Editing a nanobody against a carboxymuconolactone decarboxylase-like protein

The starting design is a 116-residue nanobody, modelled against a largely helical site on a carboxymuconolactone decarboxylase-like domain-containing protein. Every structure and outcome here is computed, and none rests on a binding measurement.

Target: MTPDVPDRAALAQLAPRLARLAEETLFGDIWQRPTLSARERSLITLAILASLGWVQQLPWHIAFARQNGLSRDELEELFTHLAFYAGLPAAVTAVGYLPPREEVTPCR

Starting nanobody: EVQLVESGGGQVETGGSLRLSCQASGSVSSIISVAWFRQRPGKEREFVATIFIKTGSTTYGSSVKGRFTISRDNAKSTVYLQMNSLKPEDTAVYYCYAIALFSESWGQGTQVTVSS

The predicted pose of the binder on its target:
Amino acid sequence: MTPDVPDRAALAQLAPRLARLAEETLFGDIWQRPTLSARERSLITLAILASLGWVQQLPWHIAFARQNGLSRDELEELFTHLAFYAGLPAAVTAVGYLPPREEVTPCR
Amino acid sequence: EVQLVESGGGQVETGGSLRLSCQASGSVSSIISVAWFRQRPGKEREFVATIFIKTGSTTYGSSVKGRFTISRDNAKSTVYLQMNSLKPEDTAVYYCYAIALFSESWGQGTQVTVSS
């Protein structure tokens, strides 16, 4: 059974220096730099994770991308685009982590 | 673990204003960013605004074009959404959403209704 990705508290106990680097340097500094927006950084990060097969990291980064203003349609387009550079299997795997498409009409 | 509680929803006329609050409890020091999402009738949840807790840096959805302002009060562990110039299209359930390192939490939602 593959271990779950540790949350912040678990990572801080398992590897306190790695947890501090992720919190302070990665998310506290790199992700805050204005040269690339958080939206752009999410596109880059998701493309890398999907292309390298680090699928356990995809759910959290998909959620974070949504916080950074990326829509489901934009994430679908990202993974569709990467199929032509990283391969169809990587793209299909990544799309599997997106929430289902919704077509519900509230009033008819 | 982070728990979120929204408040401040209600009914308001077109052109009016409301301020939503999202109070965080639990492991609040681990929060990277807090966002508001909304779910309009028959639509999927859509991004409204986000704020990075450490720096105060903000991002807004295009549909709220300078009408909404997200802010924070770190001493109170609270994030606010000031909604001005409200339109009937802003009628939705508004959800607070927190991302911490490797975890996420949703609030329960608060209804905002904008009438003519």

Numbering runs sequentially along each chain, not by an antibody scheme. The nanobody's three binding loops, CDR1 to CDR3, join its framework in surrounding the target's Gln67. Binder Ile32 and Ile99 lie against target Trp60 and Phe64, CDR2 reaches target Gln32, and the tip of CDR3 meets target residues 5 to 8. Each variant is made from, and compared with, the best so far, called the working design.

The first variant has leucine in place of Ala98, in CDR3, and the predicted effect on binding is no change. Both side chains only graze target Gln67. Binder Ser30 gains contacts with target Arg8 and Glu23, to no evident benefit, and alanine stays.

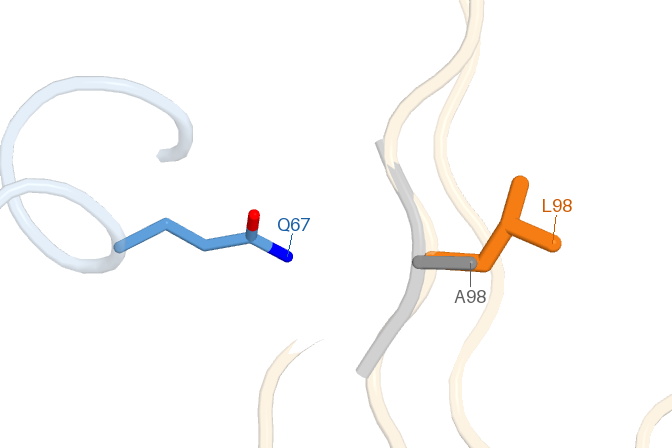
Leucine in place of binder Ala98 near target Gln67, with the old side chain gray, the new one orange and target residues blue. Only one of the repeated predictions is pictured each time, with dashes for its possible hydrogen bonds; the text counts only contacts that most of the models share.

With leucine in place of Val34, in CDR1, the target is predicted to be engaged about as well as by the working design. Valine hardly meets target Gln67, and the leucine variant cannot be positioned reliably, so its contacts are uncertain. Valine is retained.

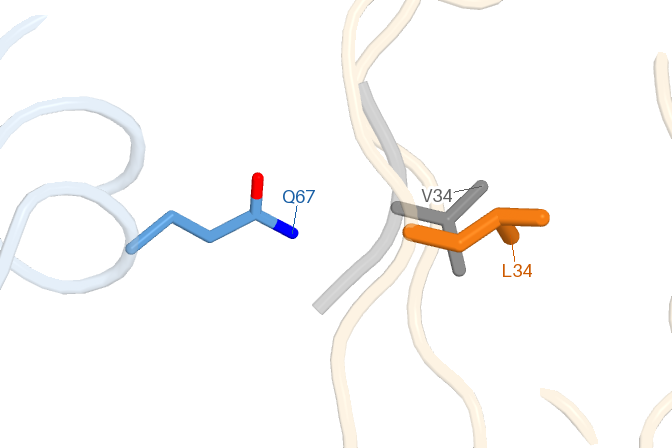
Leucine in place of binder Val34, with target Gln67.

A CDR3 variant with aspartate in place of Tyr97 and proline in place of Leu101 is expected to bind far more tightly. Position 97 keeps its backbone hydrogen bond to target Gln67 and trades aromatic packing for a side-chain hydrogen bond. Proline preserves leucine's backbone bond to target Arg8 and its packing against Arg8 and Phe27, and may stiffen the loop. Binder Ser30, Thr50 and Lys54 also gain hydrogen bonds, while Phe102 leaves target Pro6. Neither edit can be credited alone, and both enter the working design.

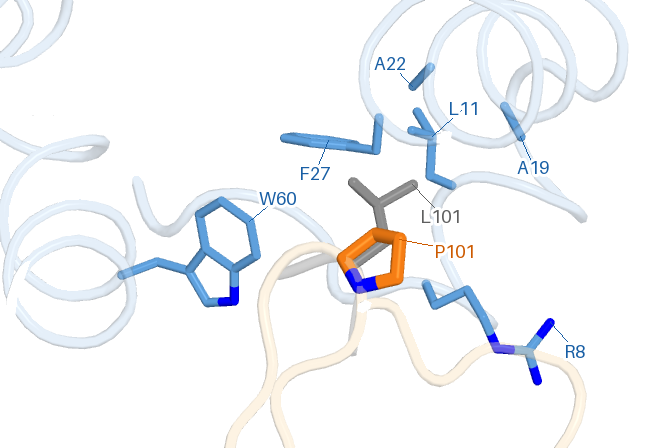
Proline in place of binder Leu101, with target Arg8, Leu11, Phe27 and Trp60.

For serine in place of Asp97, the prediction is no change. Serine makes the same kinds of hydrogen bond to target Gln67, suggesting that a small polar group suffices without a charge. Binder Ser30 loses its bond to target Arg8, and Pro101 its contact with target Phe27, at no apparent cost. Aspartate stays.

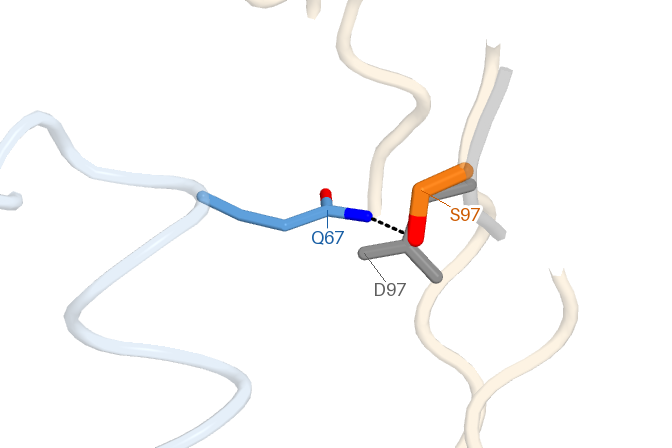
Serine in place of binder Asp97, with target Gln67.

With glycine in place of Ser33, in CDR1, modelled engagement is far worse. Serine hydrogen-bonds to target Gln67, whereas glycine makes no lasting contact. The nanobody shifts, and despite new contacts elsewhere, its Ile32 comes off target Trp60 and Phe64. Serine probably anchors the loop, and it is kept.

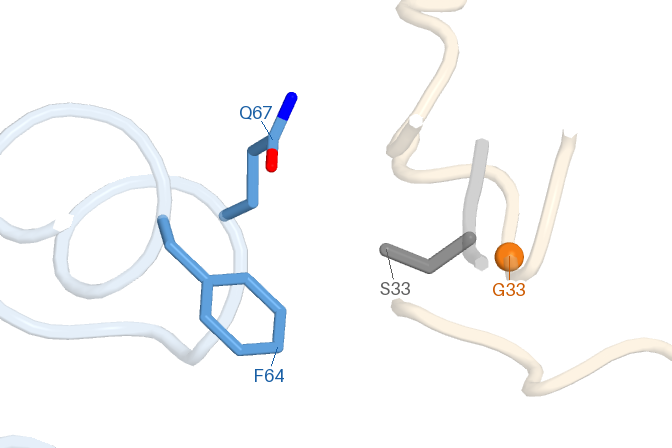
Glycine in place of binder Ser33, with target Phe64 and Gln67.

The variant with arginine in place of Lys54, in CDR2, and tryptophan in place of Ala98 is expected to bind about as well as the working design. Arginine repeats lysine's hydrogen bond to the backbone of target Gly28 and adds some packing there. Tryptophan, for all its bulk, still only brushes target Gln67. Neither is adopted.

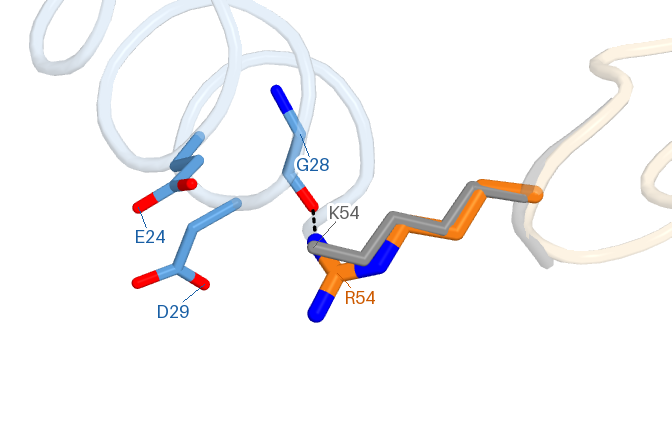
Arginine in place of binder Lys54, with target Glu24, Gly28 and Asp29.

For methionine in place of Glu104, in CDR3, the computed result is a loss. Glutamate scarcely reaches target Ala63, while methionine rests against it, and binder Ser33 and Arg45 gain backbone hydrogen bonds. These added contacts do not explain the loss. Glutamate remains.

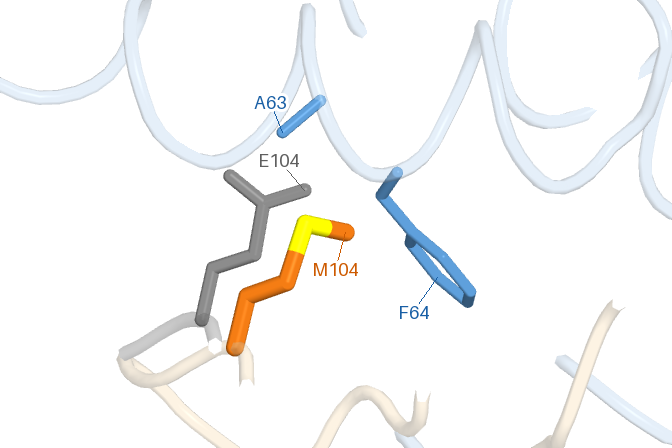
Methionine in place of binder Glu104, with target Ala63 and Phe64.

With isoleucine in place of Thr50, in CDR2, the target is predicted to be held less well. Threonine's hydroxyl bonds to the backbone of target Gln67, whereas isoleucine can only lean on that residue. Covering a polar backbone group without offering it a partner is a plausible cost, and threonine stays.

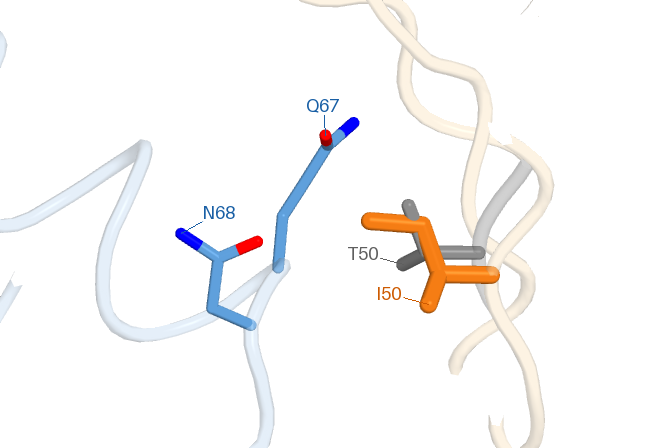
Isoleucine in place of binder Thr50, with target Gln67 and Asn68.

The variant with isoleucine in place of Thr55, also in CDR2, is expected to match the working design. The hydrogen bond to target Gln32 disappears while the packing survives. The same chemical swap thus costs less here than at position 50, perhaps because water can satisfy Gln32 instead. The edit is not carried forward.

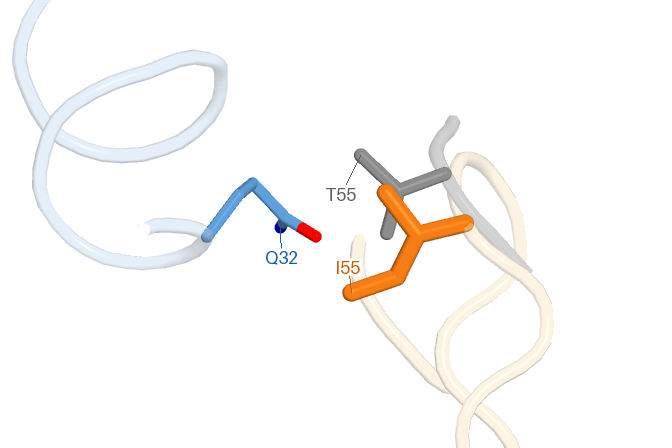
Isoleucine in place of binder Thr55, with target Gln32.

For asparagine in place of Ser27, in CDR1, the forecast is no change in binding. Serine only skims target Arg8, and asparagine has no consistent partner. Binder Ser30 again loses its bond to Arg8, which appears dispensable. Serine is retained.

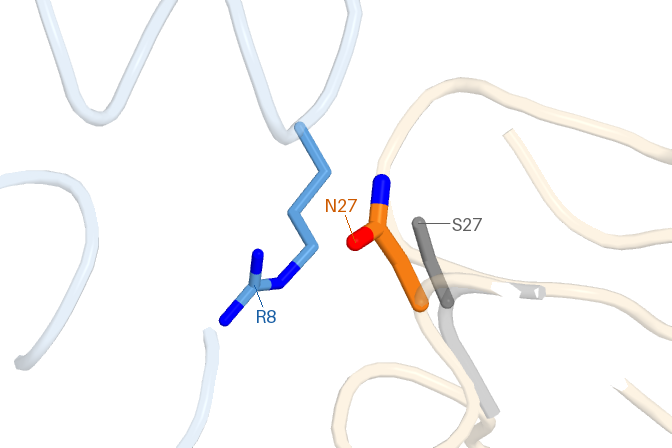
Asparagine in place of binder Ser27, with target Arg8.

With glutamine in place of Ala98 and tyrosine in place of Pro101, modelled engagement is about the same. Glutamine remains marginal to target Gln67. Tyrosine keeps proline's contacts with target Arg8 and Phe27 and extends to Leu11 and Ala22, while binder Phe102 exchanges Leu11 for Trp60. The neighboring rings may simply be sharing out the same surface. Neither edit is kept.

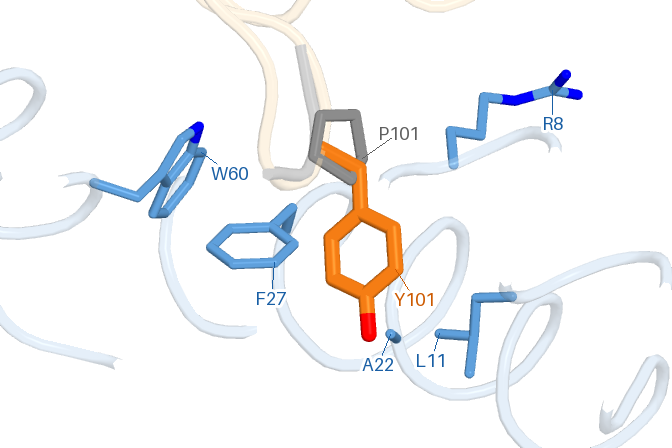
Tyrosine in place of binder Pro101, with target Arg8, Leu11, Ala22 and Phe27.

The variant with histidine in place of Phe102, at the CDR3 tip, is predicted to bind as well as the working design. Phenylalanine lies on target Asp7 and Leu11. Histidine keeps Asp7 and swaps Leu11 for Val5 and Trp60, apparently an even trade, so phenylalanine stays.

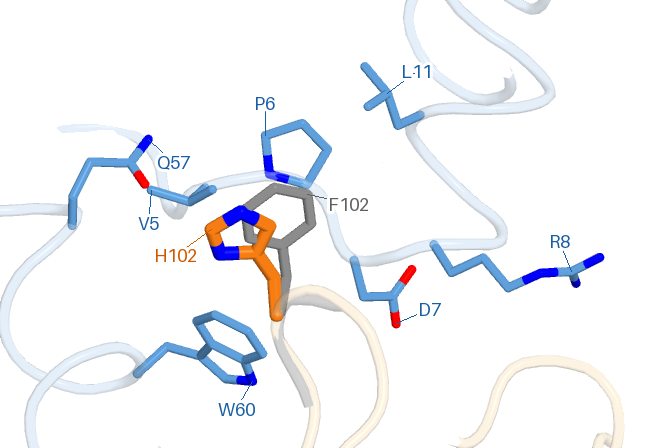
Histidine in place of binder Phe102, with target Val5, Asp7, Leu11 and Trp60.

For aspartate in place of Ser33 together with threonine in place of Ala98, the prediction is a large loss. No dependable arrangement emerges to compare with serine's hydrogen bond to target Gln67. Since position 98 has accepted varied side chains, a charge crowded into position 33 is the likelier cause, though this variant cannot separate the edits. Both are dropped.

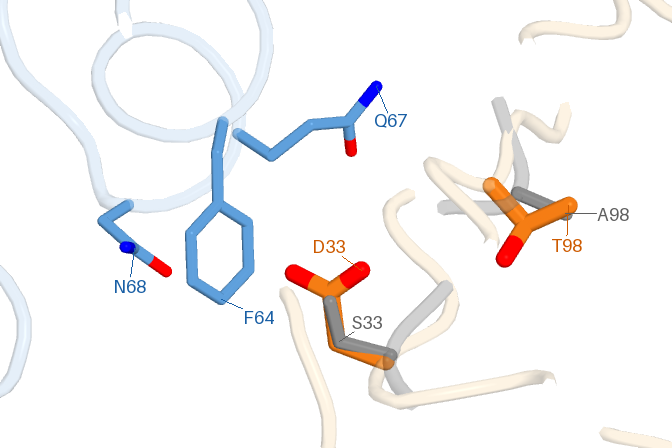
Aspartate in place of binder Ser33 and threonine in place of Ala98, with target Phe64, Gln67 and Asn68.

With tyrosine in place of Phe102, the target is predicted to be engaged better. Where phenylalanine meets target Asp7 and Leu11, tyrosine spans Val5, Asp7, Phe27 and Trp60. Histidine also reached Trp60 without a gain, so bridging to Phe27 as well may be what helps. Tyrosine joins the working design.

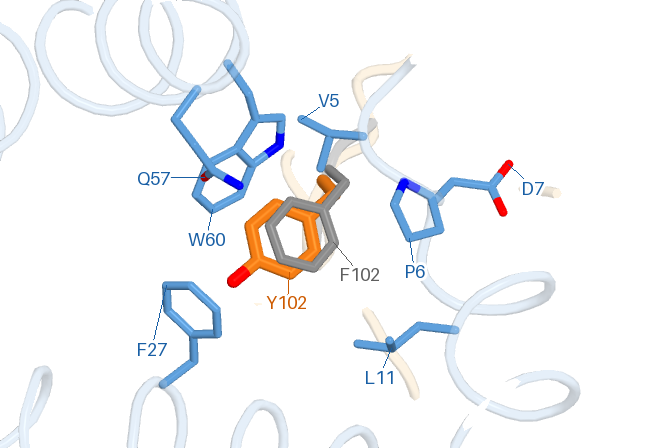
Tyrosine in place of binder Phe102, with target Val5, Asp7, Phe27 and Trp60.

The variant with leucine in place of Ala100, in CDR3, is expected to bind more tightly. The backbone hydrogen bond to target Trp60 persists, and leucine adds packing against target Arg8, whose long carbon stem can suit a nonpolar neighbor. Binder Ser27 now bonds to Arg8, and Ser30 moves from Arg8 to target Glu23, so this rearrangement may contribute. Leucine is carried forward.

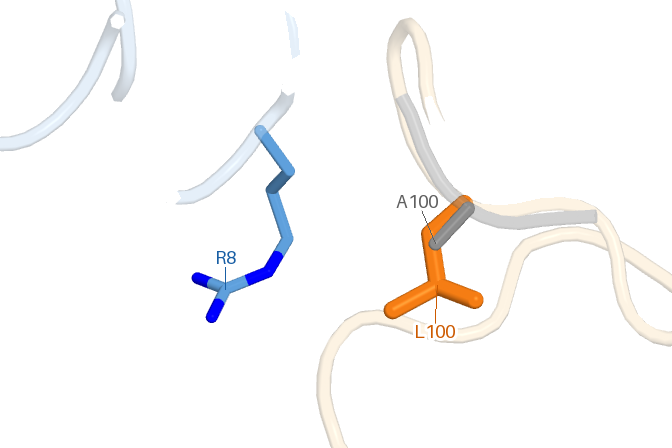
Leucine in place of binder Ala100, with target Arg8.

For tryptophan in place of Tyr102, the computed verdict is no change. It keeps tyrosine's contacts, which now include target Leu11, reaches Ala22 and hydrogen-bonds to Gln57. Binder Glu1 and Lys43 also find partners. Why these additions bring no gain is unclear, and tyrosine stays.

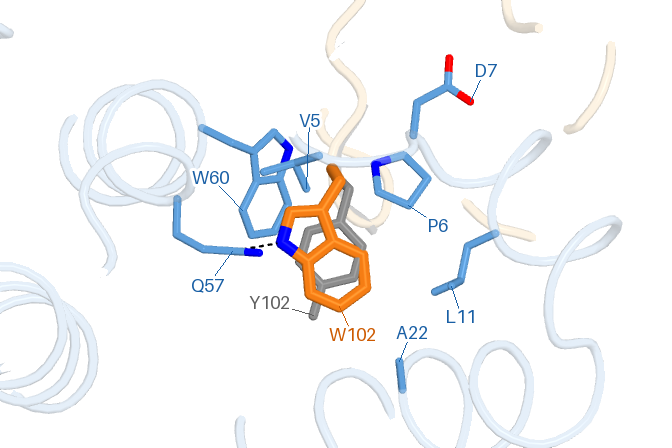
Tryptophan in place of binder Tyr102, with target Leu11, Ala22, Gln57 and Trp60.

With methionine in place of Val34 and methionine in place of Ile99, in CDR3, predicted engagement is about equal. Position 34 still sits at the fringe of target Gln67. At position 99, methionine covers target Trp60, Ala63, Phe64 and Gln67 as isoleucine does, suggesting that either nonpolar shape fits. Neither edit is adopted.

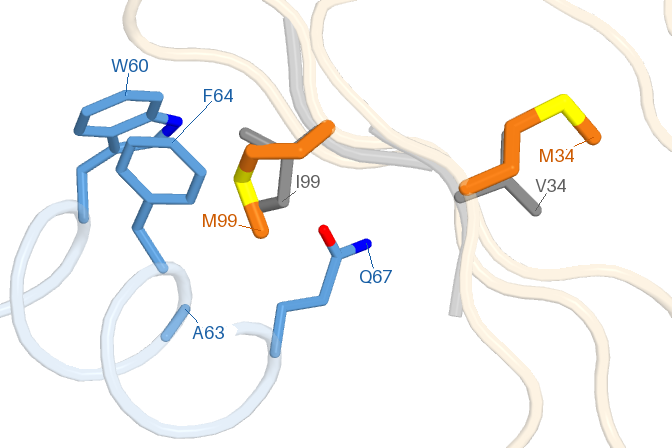
Methionine in place of binder Ile99 and of Val34, with target Trp60, Ala63, Phe64 and Gln67.

The best design overall carries Asp97, Leu100, Pro101 and Tyr102, all in CDR3. Its modelled interface is confident, and it is predicted to bind far better than the starting design.

Final nanobody: EVQLVESGGGQVETGGSLRLSCQASGSVSSIISVAWFRQRPGKEREFVATIFIKTGSTTYGSSVKGRFTISRDNAKSTVYLQMNSLKPEDTAVYYCDAILPYSESWGQGTQVTVSS

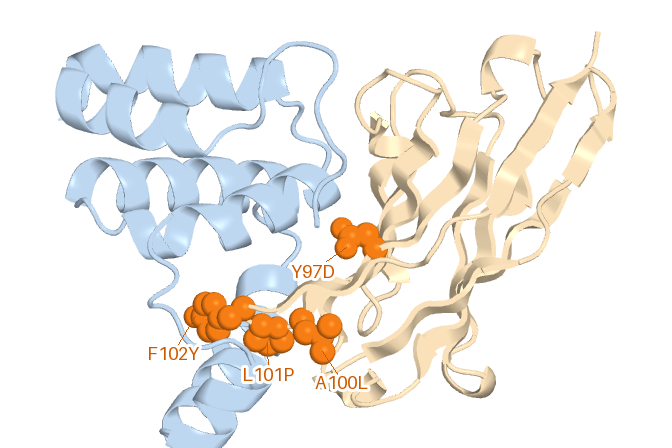
The final complex, with the target pale blue, the binder pale orange and the side chains that differ from the start as orange spheres.

Against this target, the predictions favor small hydrogen-bonding side chains around its Gln67: serine at binder position 33, threonine at 50, and aspartate or serine at 97. Target Trp60 and Phe64 are covered by nonpolar residues at binder positions 32 and 99, although 32 is never varied. At the CDR3 tip, the models favor leucine at 100 against target Arg8, proline or tyrosine at 101, and tyrosine or tryptophan at 102 across target Phe27 and Trp60. The edits tried at binder positions 27, 34, 54, 55 and 98 offer no predicted gain. The predictions argue against glycine and probably aspartate at 33, isoleucine at 50 and methionine at 104, and against assuming that extra contacts make a better design.